The binder covered a stretch of beta sheet and its bordering loops on an Invasion associated locus B family protein from Paracoccus. This surface mixes exposed aromatic rings with charged side chains, most of them acidic. The binding effects reported here were predicted from structures that were themselves computed, and nothing was measured.

Target sequence: MLKFAPRAAAAAAALAIAASSPVLAQDSTNVVGTEGDWTVFSANSPKECWAVSAPKSTQNLDASGKPKEVTRGDIRLYVAYRPGQSGEVSFSGGYPFAPDSAVEVNIGGNVFKLFTEGESAWTGSPADDAKLVSALRAGSSAVITGRSARGTVTKDTFSLSGITAATNKAQAACK

Starting minibinder, 71 residues: DPAVEELYELFDRGFEIIEKMDDADDDDRESLKFQLMQVIRDIVYAMRKNGLNSAFFRFLLDFLKKALYSQ

Co-folded model of the target and the binder:
């Protein structure tokens, strides 16, 4: 038995059109400031604030250590803050990392390992984040090394100039 | 299970961000991409911490990752 229902969906669509207004409040990013080589952003819904930098130099090597030309997406190092949270370090390498590989952050000879997922890398815990943030704030440059499944090795050098002021500003903005 | 509930809330948040990205201007889209990366981070942490590495959760995670990198 086929049931024929009136077009309640059409009536609901007409009411939705009459009742629907453009969304007036759109969540947006605010540039909080720039400190040296680091830029600070804030966002709402959810509330997050971060300091971000791009590398001053990049180096792409084949498996035998020779220079190689590669196309990469955006390369970014982030330190993010959420209300009531300590800093969280993220690295985006602009290419898929080898599965189960580690990314290494070298700050003045101190080496930190980040686990990988796709094009992103993170520390294993909030405690490791705190150690890495402290090292970043104390250092002058960071060299971040990653690799692809095909044996391409990338080395990206970041300036840490301004990172202490930038991370202080990001943390304060998202208190 | 509270860990599974946390994962579903995180996936829901990721899908909401993807929907917002469709209507965002270039500046807001870049911020939303970072926020999506943060949701993906939280999902990965939760899956690793709780041993929740099912094929279904991996499928949902891969969907979010694809959305993040396709922009």

The binder's second helix lay across the site, running from target T29 and W50 past Y78 and E88 to F115 and W122. Its third helix reached the target's edge around E117. Each step made one or more swaps in the current lead, initially the starting design, and these were carried forward only when the variant became the new lead.

## Step 1: I40→M

Binder I40, on the second helix, only grazed target W122. Against the current lead, the I40→M variant's predicted binding was judged equivalent. Methionine grazed the same ring, and small gains elsewhere made no evident difference. This position probably sat too far out for a similar hydrophobic side chain to matter.

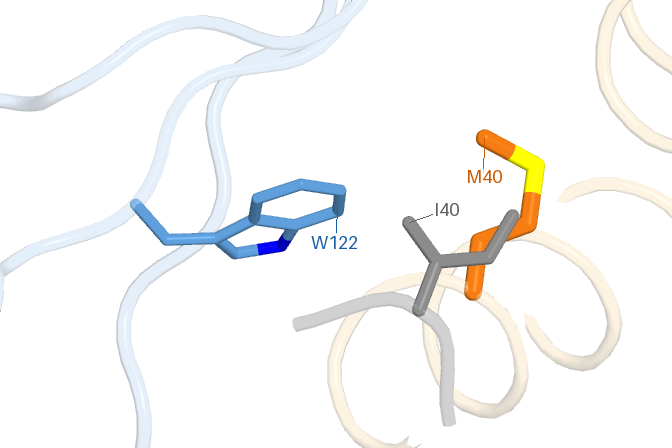
I40→M beside target W122, with the old side chain gray, the new one orange and target residues blue. Only one of the repeated predictions is pictured each time, with dashes for its possible hydrogen bonds; the text follows the consensus of the predictions, so the two can differ.

## Step 2: R48→Q

Binder R48, late in the second helix, rested against target F115. Modelled binding strength for R48→Q seemed level with the current lead. The shorter glutamine hardly reached the ring, suggesting that this contact contributed little.

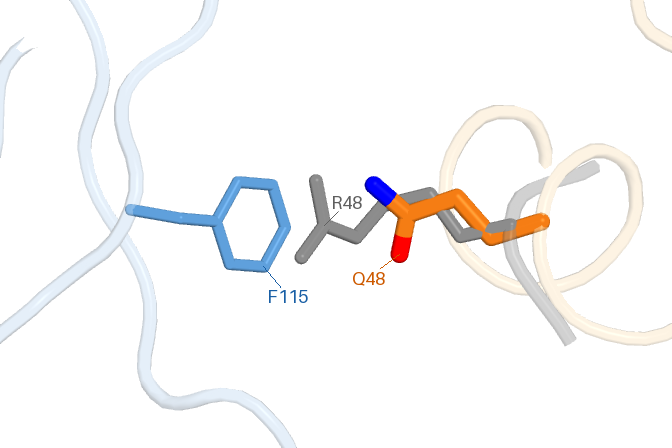
R48→Q beside target F115.

## Step 3: V44→R

Binder V44, on the second helix, nestled against target F115 and E117. With V44→R, the predicted interaction was severely undermined. Arginine formed a salt bridge with E117 but left F115. The binder shifted, and its Y45 lost both F115 and a hydrogen bond to the backbone of target T123. The new charge pair apparently could not repay the loss of a compact hydrophobic fit.

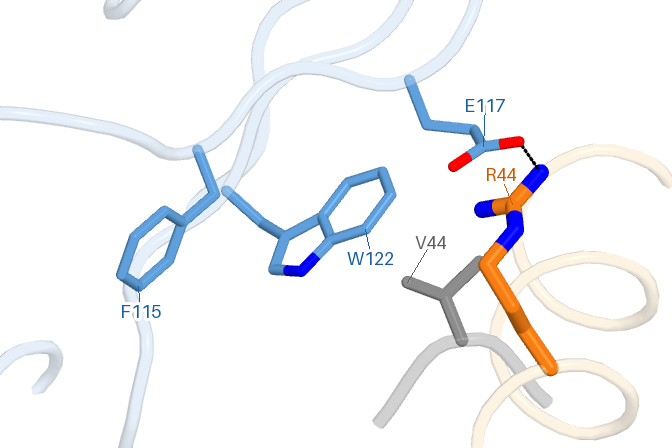
V44→R with target F115, E117 and W122.

## Step 4: K20→A + D23→E + I40→Y + V44→R

On the binder's first helix, K20 brushed target S45 and D23 had no steady partner. I40 skimmed target W122, while V44 met target F115 and E117. Under these swaps, predicted affinity fell steeply, and the binder could not be placed reliably. V44→R had been damaging alone and may explain the result, leaving the other swaps' effects unknown.

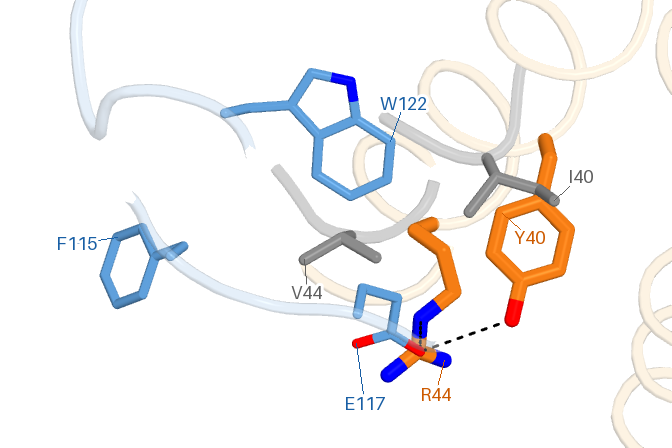
V44→R and I40→Y with target F115, E117 and W122.

## Step 5: D42→K

Binder D42, midway along the second helix, formed a salt bridge with target R82. Reversing its charge was predicted to hurt binding badly. Lysine put a positive charge beside R82, the binder moved, and its Q38 no longer lay against target E48. Turning attraction into repulsion was the likely cause.

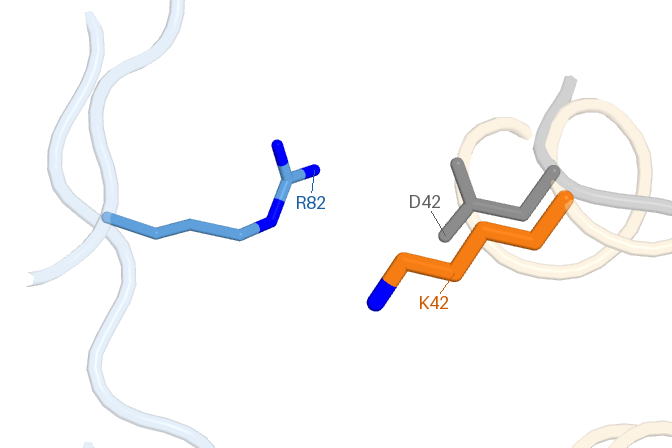
D42→K beside target R82.

## Step 6: D23→Y + D28→T + D42→W + V44→F

Binder D23 had no steady contact, and D28 lightly touched target T29. D42 paired with target R82, and V44 sat against target F115 and E117. The variant's computed binding was judged far worse than the current lead's, and no dependable bound arrangement emerged. Losing the salt bridge and crowding the interface with large rings were plausible causes, though neither was isolated.

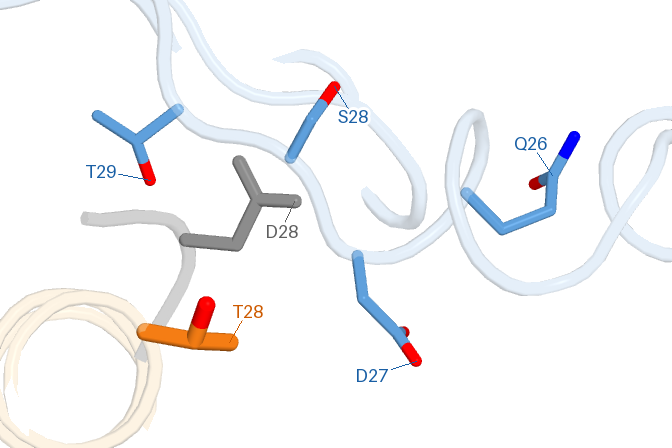
D28→T with target Q26, D27, S28 and T29.

## Step 7: Q38→Y

Binder Q38, in the middle of the second helix, lay against target E48 and hydrogen-bonded to target E88. Predicted binding strength for Q38→Y seemed far below that of the current lead. Tyrosine reached target A80 and R82 and hydrogen-bonded to S90 and the E88 backbone. However, the binder shifted and its R41 lost a salt bridge to target D129. The rigid ring probably fitted only by displacing the helix.

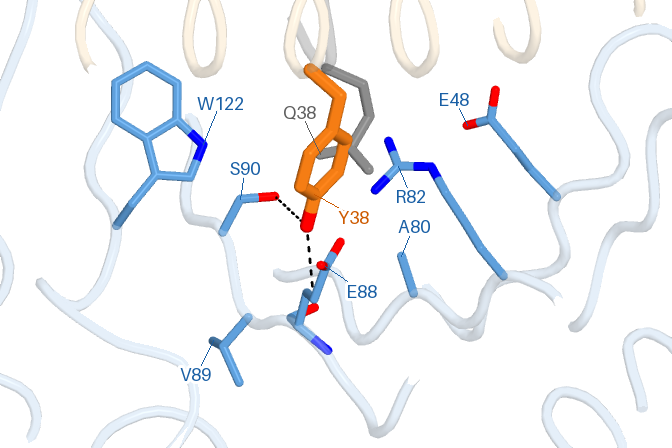
Q38→Y amid target E48, A80, R82, E88 and S90.

## Step 8: Q35→R

Binder Q35, on the second helix, just reached target A43, S45 and P46. With Q35→R, the modelled interaction was reinforced, and the variant became the current lead. Arginine lay along target A43, P46 and W50, hydrogen-bonded to the backbone of N44 and P46, and formed a salt bridge with E48. Its length and positive, hydrogen-donating tip seemed well suited to a loop offering backbone carbonyls next to an acid.

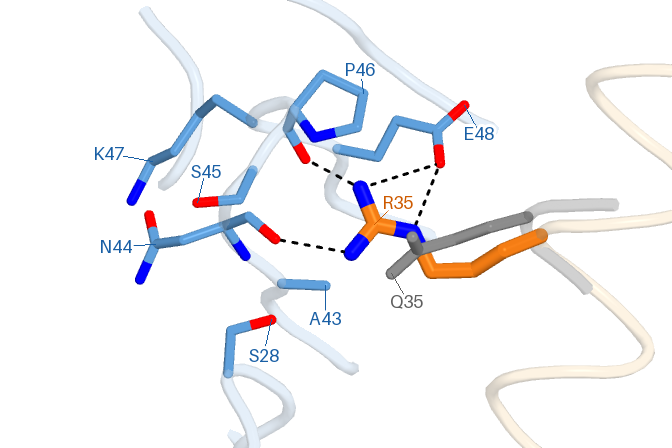
Q35→R along the target segment from A43 to E48.

## Step 9: R13→N + M37→S + D42→E + L61→Y

Binder R13, on the first helix, and L61, on the third, brushed target P46 and E117 respectively. M37 rested on target Y78, S90 and S120, and D42 paired with target R82. Under these swaps, expected affinity dropped sharply and the binder shifted. N13 had no steady partner, and S37 gave up methionine's packing. E42 kept the salt bridge but approached the like charge of target E88. Those costs may have outweighed Y61's new hydrogen bond to target E117.

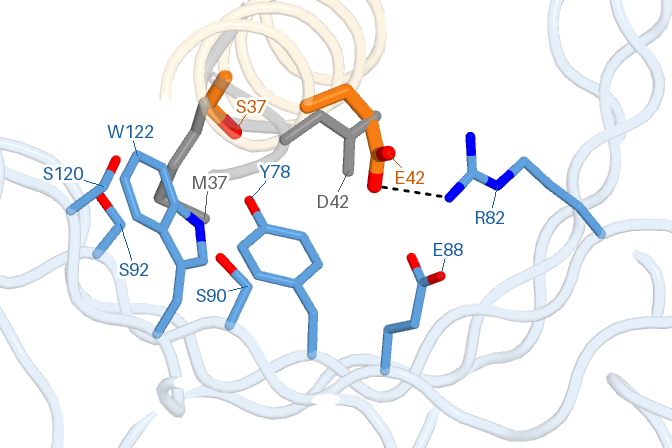
M37→S and D42→E with target Y78, R82, E88, S90 and S120.

## Step 10: I40→M

Binder I40 was still at the fringe of target W122 in the lead carrying R35. The swap was predicted to leave binding essentially unchanged. Methionine again made only glancing contact. Binder L61 settled against target E117 while binder K33 lost a salt bridge to target D74, with no apparent net effect.

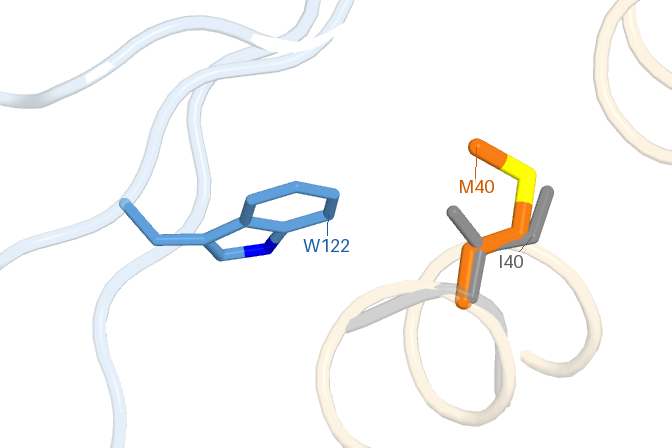
I40→M next to target W122.

## Step 11: S31→I + R41→V + D42→E + Y45→P

Along the binder's second helix, S31 touched target T29 and W50. R41 leaned on target W122 and formed salt bridges with E88 and D129, D42 paired with target R82, and Y45 met target F115 and the T123 backbone. Predicted binding was judged far worse than the current lead's, with no trustworthy placement. Valine could not replace arginine's charge, and proline tends to break helices, so either may have contributed.

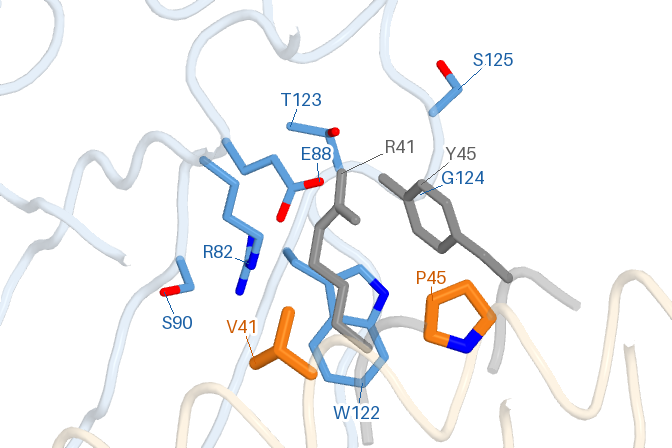
R41→V and Y45→P with target E88, W122, T123 and G124.

## Step 12: S54→K

Binder S54, in the loop between the second and third helices, had no steady contact with the target. Computed binding strength for S54→K seemed on a par with the current lead. Lysine found no partner either, so the added charge was probably too distant to matter.

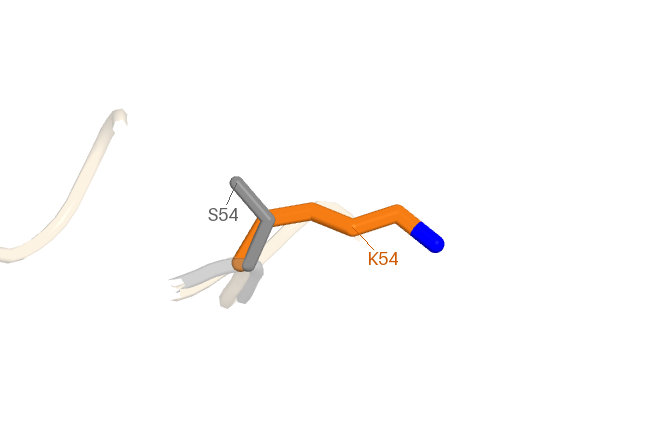
S54→K, with no target residue close enough to be drawn.

## Step 13: E30→Q + S31→N + R41→I + R58→K

Binder E30 paired with target R76 near the like-charged D74, and S31 touched target T29 and W50. R41 bridged to target E88 and D129, while R58, on the third helix, paired with target E117. With these swaps, the predicted interaction was greatly weakened. Q30 lay against target D74, N31 added target F41, I41 kept only target W122, and K58 had no steady partner. The lost salt bridges were the likeliest explanation, although no single swap could be blamed.

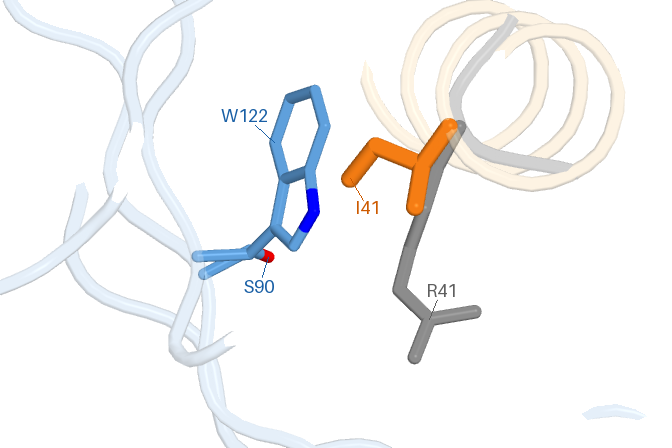
R41→I with target S90 and W122, the old binder laid onto the new pose.

## Step 14: E30→P + Q38→M + L68→Y + Y69→A

Binder E30 sat near target D74 and R76, and Q38 hydrogen-bonded to target E48 and E88. On the third helix, L68 grazed target S120, while Y69 bonded to the backbone of target E117 and E119. Under these swaps, predicted affinity moved upward, and all were carried into a new lead.

M38 fitted against target E48 and A80, perhaps because it could flex where tyrosine could not. Y68 hydrogen-bonded to target S92, and binder Y45 gained target W122 and G124, moving its backbone hydrogen bond from T123 to G124. P30, early in its helix where proline is more easily tolerated, had no steady contact, and A69 only brushed target E119. The credit could not be divided among the swaps.

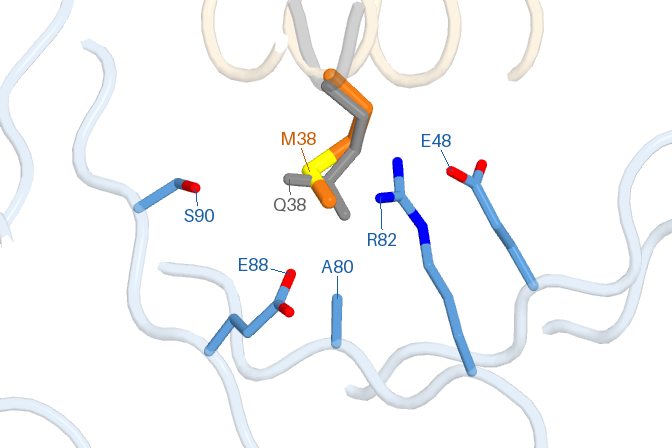
Q38→M amid target E48, A80, R82, E88 and S90.

## Step 15: F34→Q + M37→A + V44→F + K65→E

Binder F34 lay against target W50 and Y78, M37 against Y78 and S90, and V44 against F115 and E117. K65, on the third helix, formed a salt bridge with target E117. The combination was predicted to hurt binding greatly, and the binder shifted. Q34 hydrogen-bonded to target W50, but A37 scarcely reached Y78, F44 traded F115 for W122, and E65 faced E117 with a like charge. Poorer hydrophobic fit and repulsion probably both contributed.

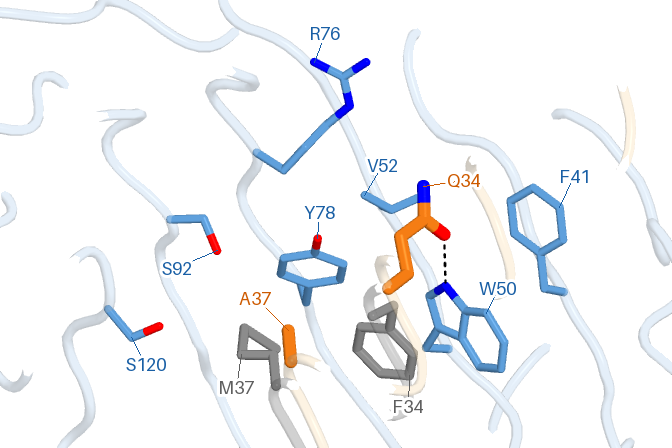
F34→Q and M37→A with target W50, V52 and Y78.

## Step 16: R41→K

Binder R41 rested on target W122 and bridged to E88 and D129, close to the positive R82. Against the current lead, modelled binding for R41→K was judged about equal. Lysine retained target E88 and W122 but lost D129 and no longer approached R82. A long, positive side chain seemed sufficient here.

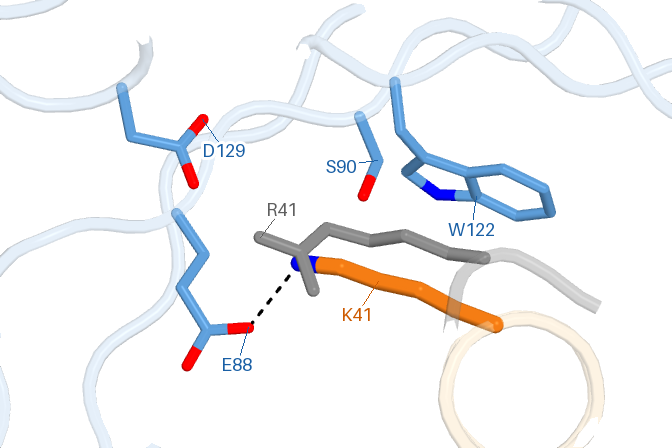
R41→K with target E88, S90, W122 and D129.

## Step 17: S31→K + F34→V + R35→K + R58→Y

Binder S31 and F34 flanked target W50, R35 gripped the target's N44 to P46 backbone and E48, and R58 paired with target E117. Predicted binding strength seemed lower than for the current lead, and the binder moved. K31 left target W50 but bonded to the T29 backbone, V34 still touched W50 and Y78, and Y58 had no steady partner. K35 kept the N44 bond and paired with target D27 instead of E48. Losing most of arginine's network may have mattered, though that swap was not isolated.

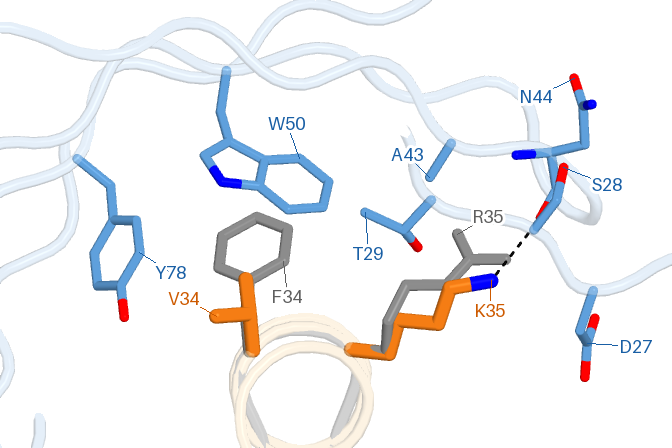
R35→K and F34→V with target D27, N44, W50 and Y78, the old binder laid onto the new pose.

## Step 18: F34→H + V44→Q + Y45→H + R58→W

Binder F34 met target W50 and Y78, V44 met F115 and E117, Y45 covered F115, W122 and G124, and R58 paired with E117. With these swaps, the computed interaction was heavily undermined, and no reliable complex was obtained. Putting more polar side chains against both aromatic patches, while removing a salt bridge, probably cost too much.

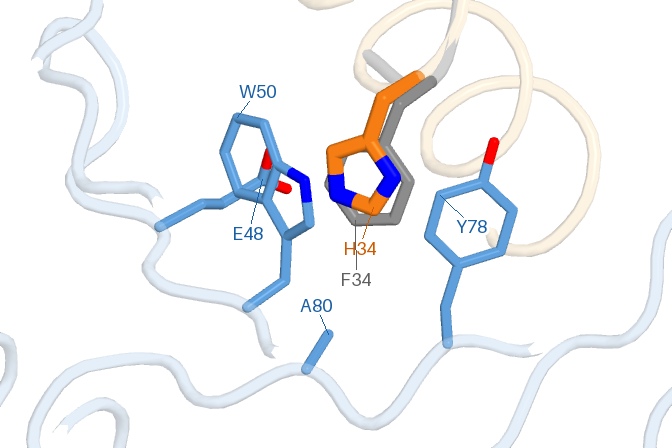
F34→H with target E48, W50, Y78 and A80, the variant laid onto the earlier design's pose.

## The best design and what the target favors

The best design was the lead from step 14, carrying E30→P + Q35→R + Q38→M + L68→Y + Y69→A. It was predicted to bind far better than the starting design, with a confidently modelled interface.

Final sequence: DPAVEELYELFDRGFEIIEKMDDADDDDRPSLKFRLMMVIRDIVYAMRKNGLNSAFFRFLLDFLKKAYASQ

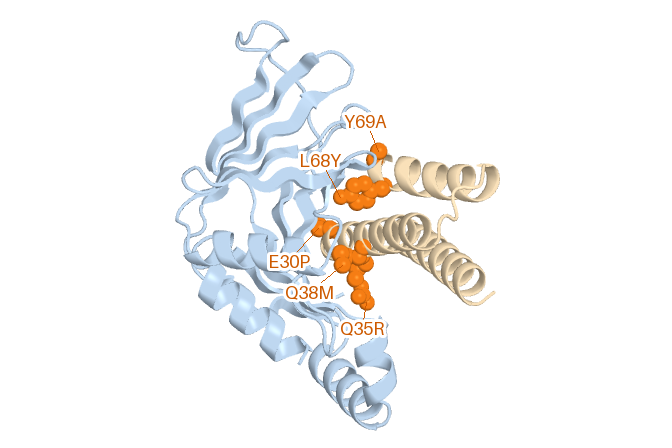
The whole final complex, with the target pale blue, the binder pale orange and side chains that differ from the start as orange spheres.

The predictions favored an interface carried by the binder's second helix. Single swaps gave the clearest evidence: arginine at 35 for the target's N44 to P46 loop and E48, aspartate at 42 opposite target R82, and compact valine at 44 against target F115. Either arginine or lysine served at 41, beside target E88 and W122.

Grouped swaps supported, less directly, hydrophobic F34 and M37 over target W50 and Y78, flexible M38 near target A80, and aromatic Y45 across target F115 and W122. On the binder's third helix, they suggested keeping R58 and K65 positive beside target E117, with Y68 reaching target S92.

Binder positions 40, 48 and 54 tolerated the single swaps tried without predicted gain. The predictions argued against a positive charge at 42, a rigid ring at 38, bulky or polar replacements at 44, and new contacts bought by pushing the helix out of place.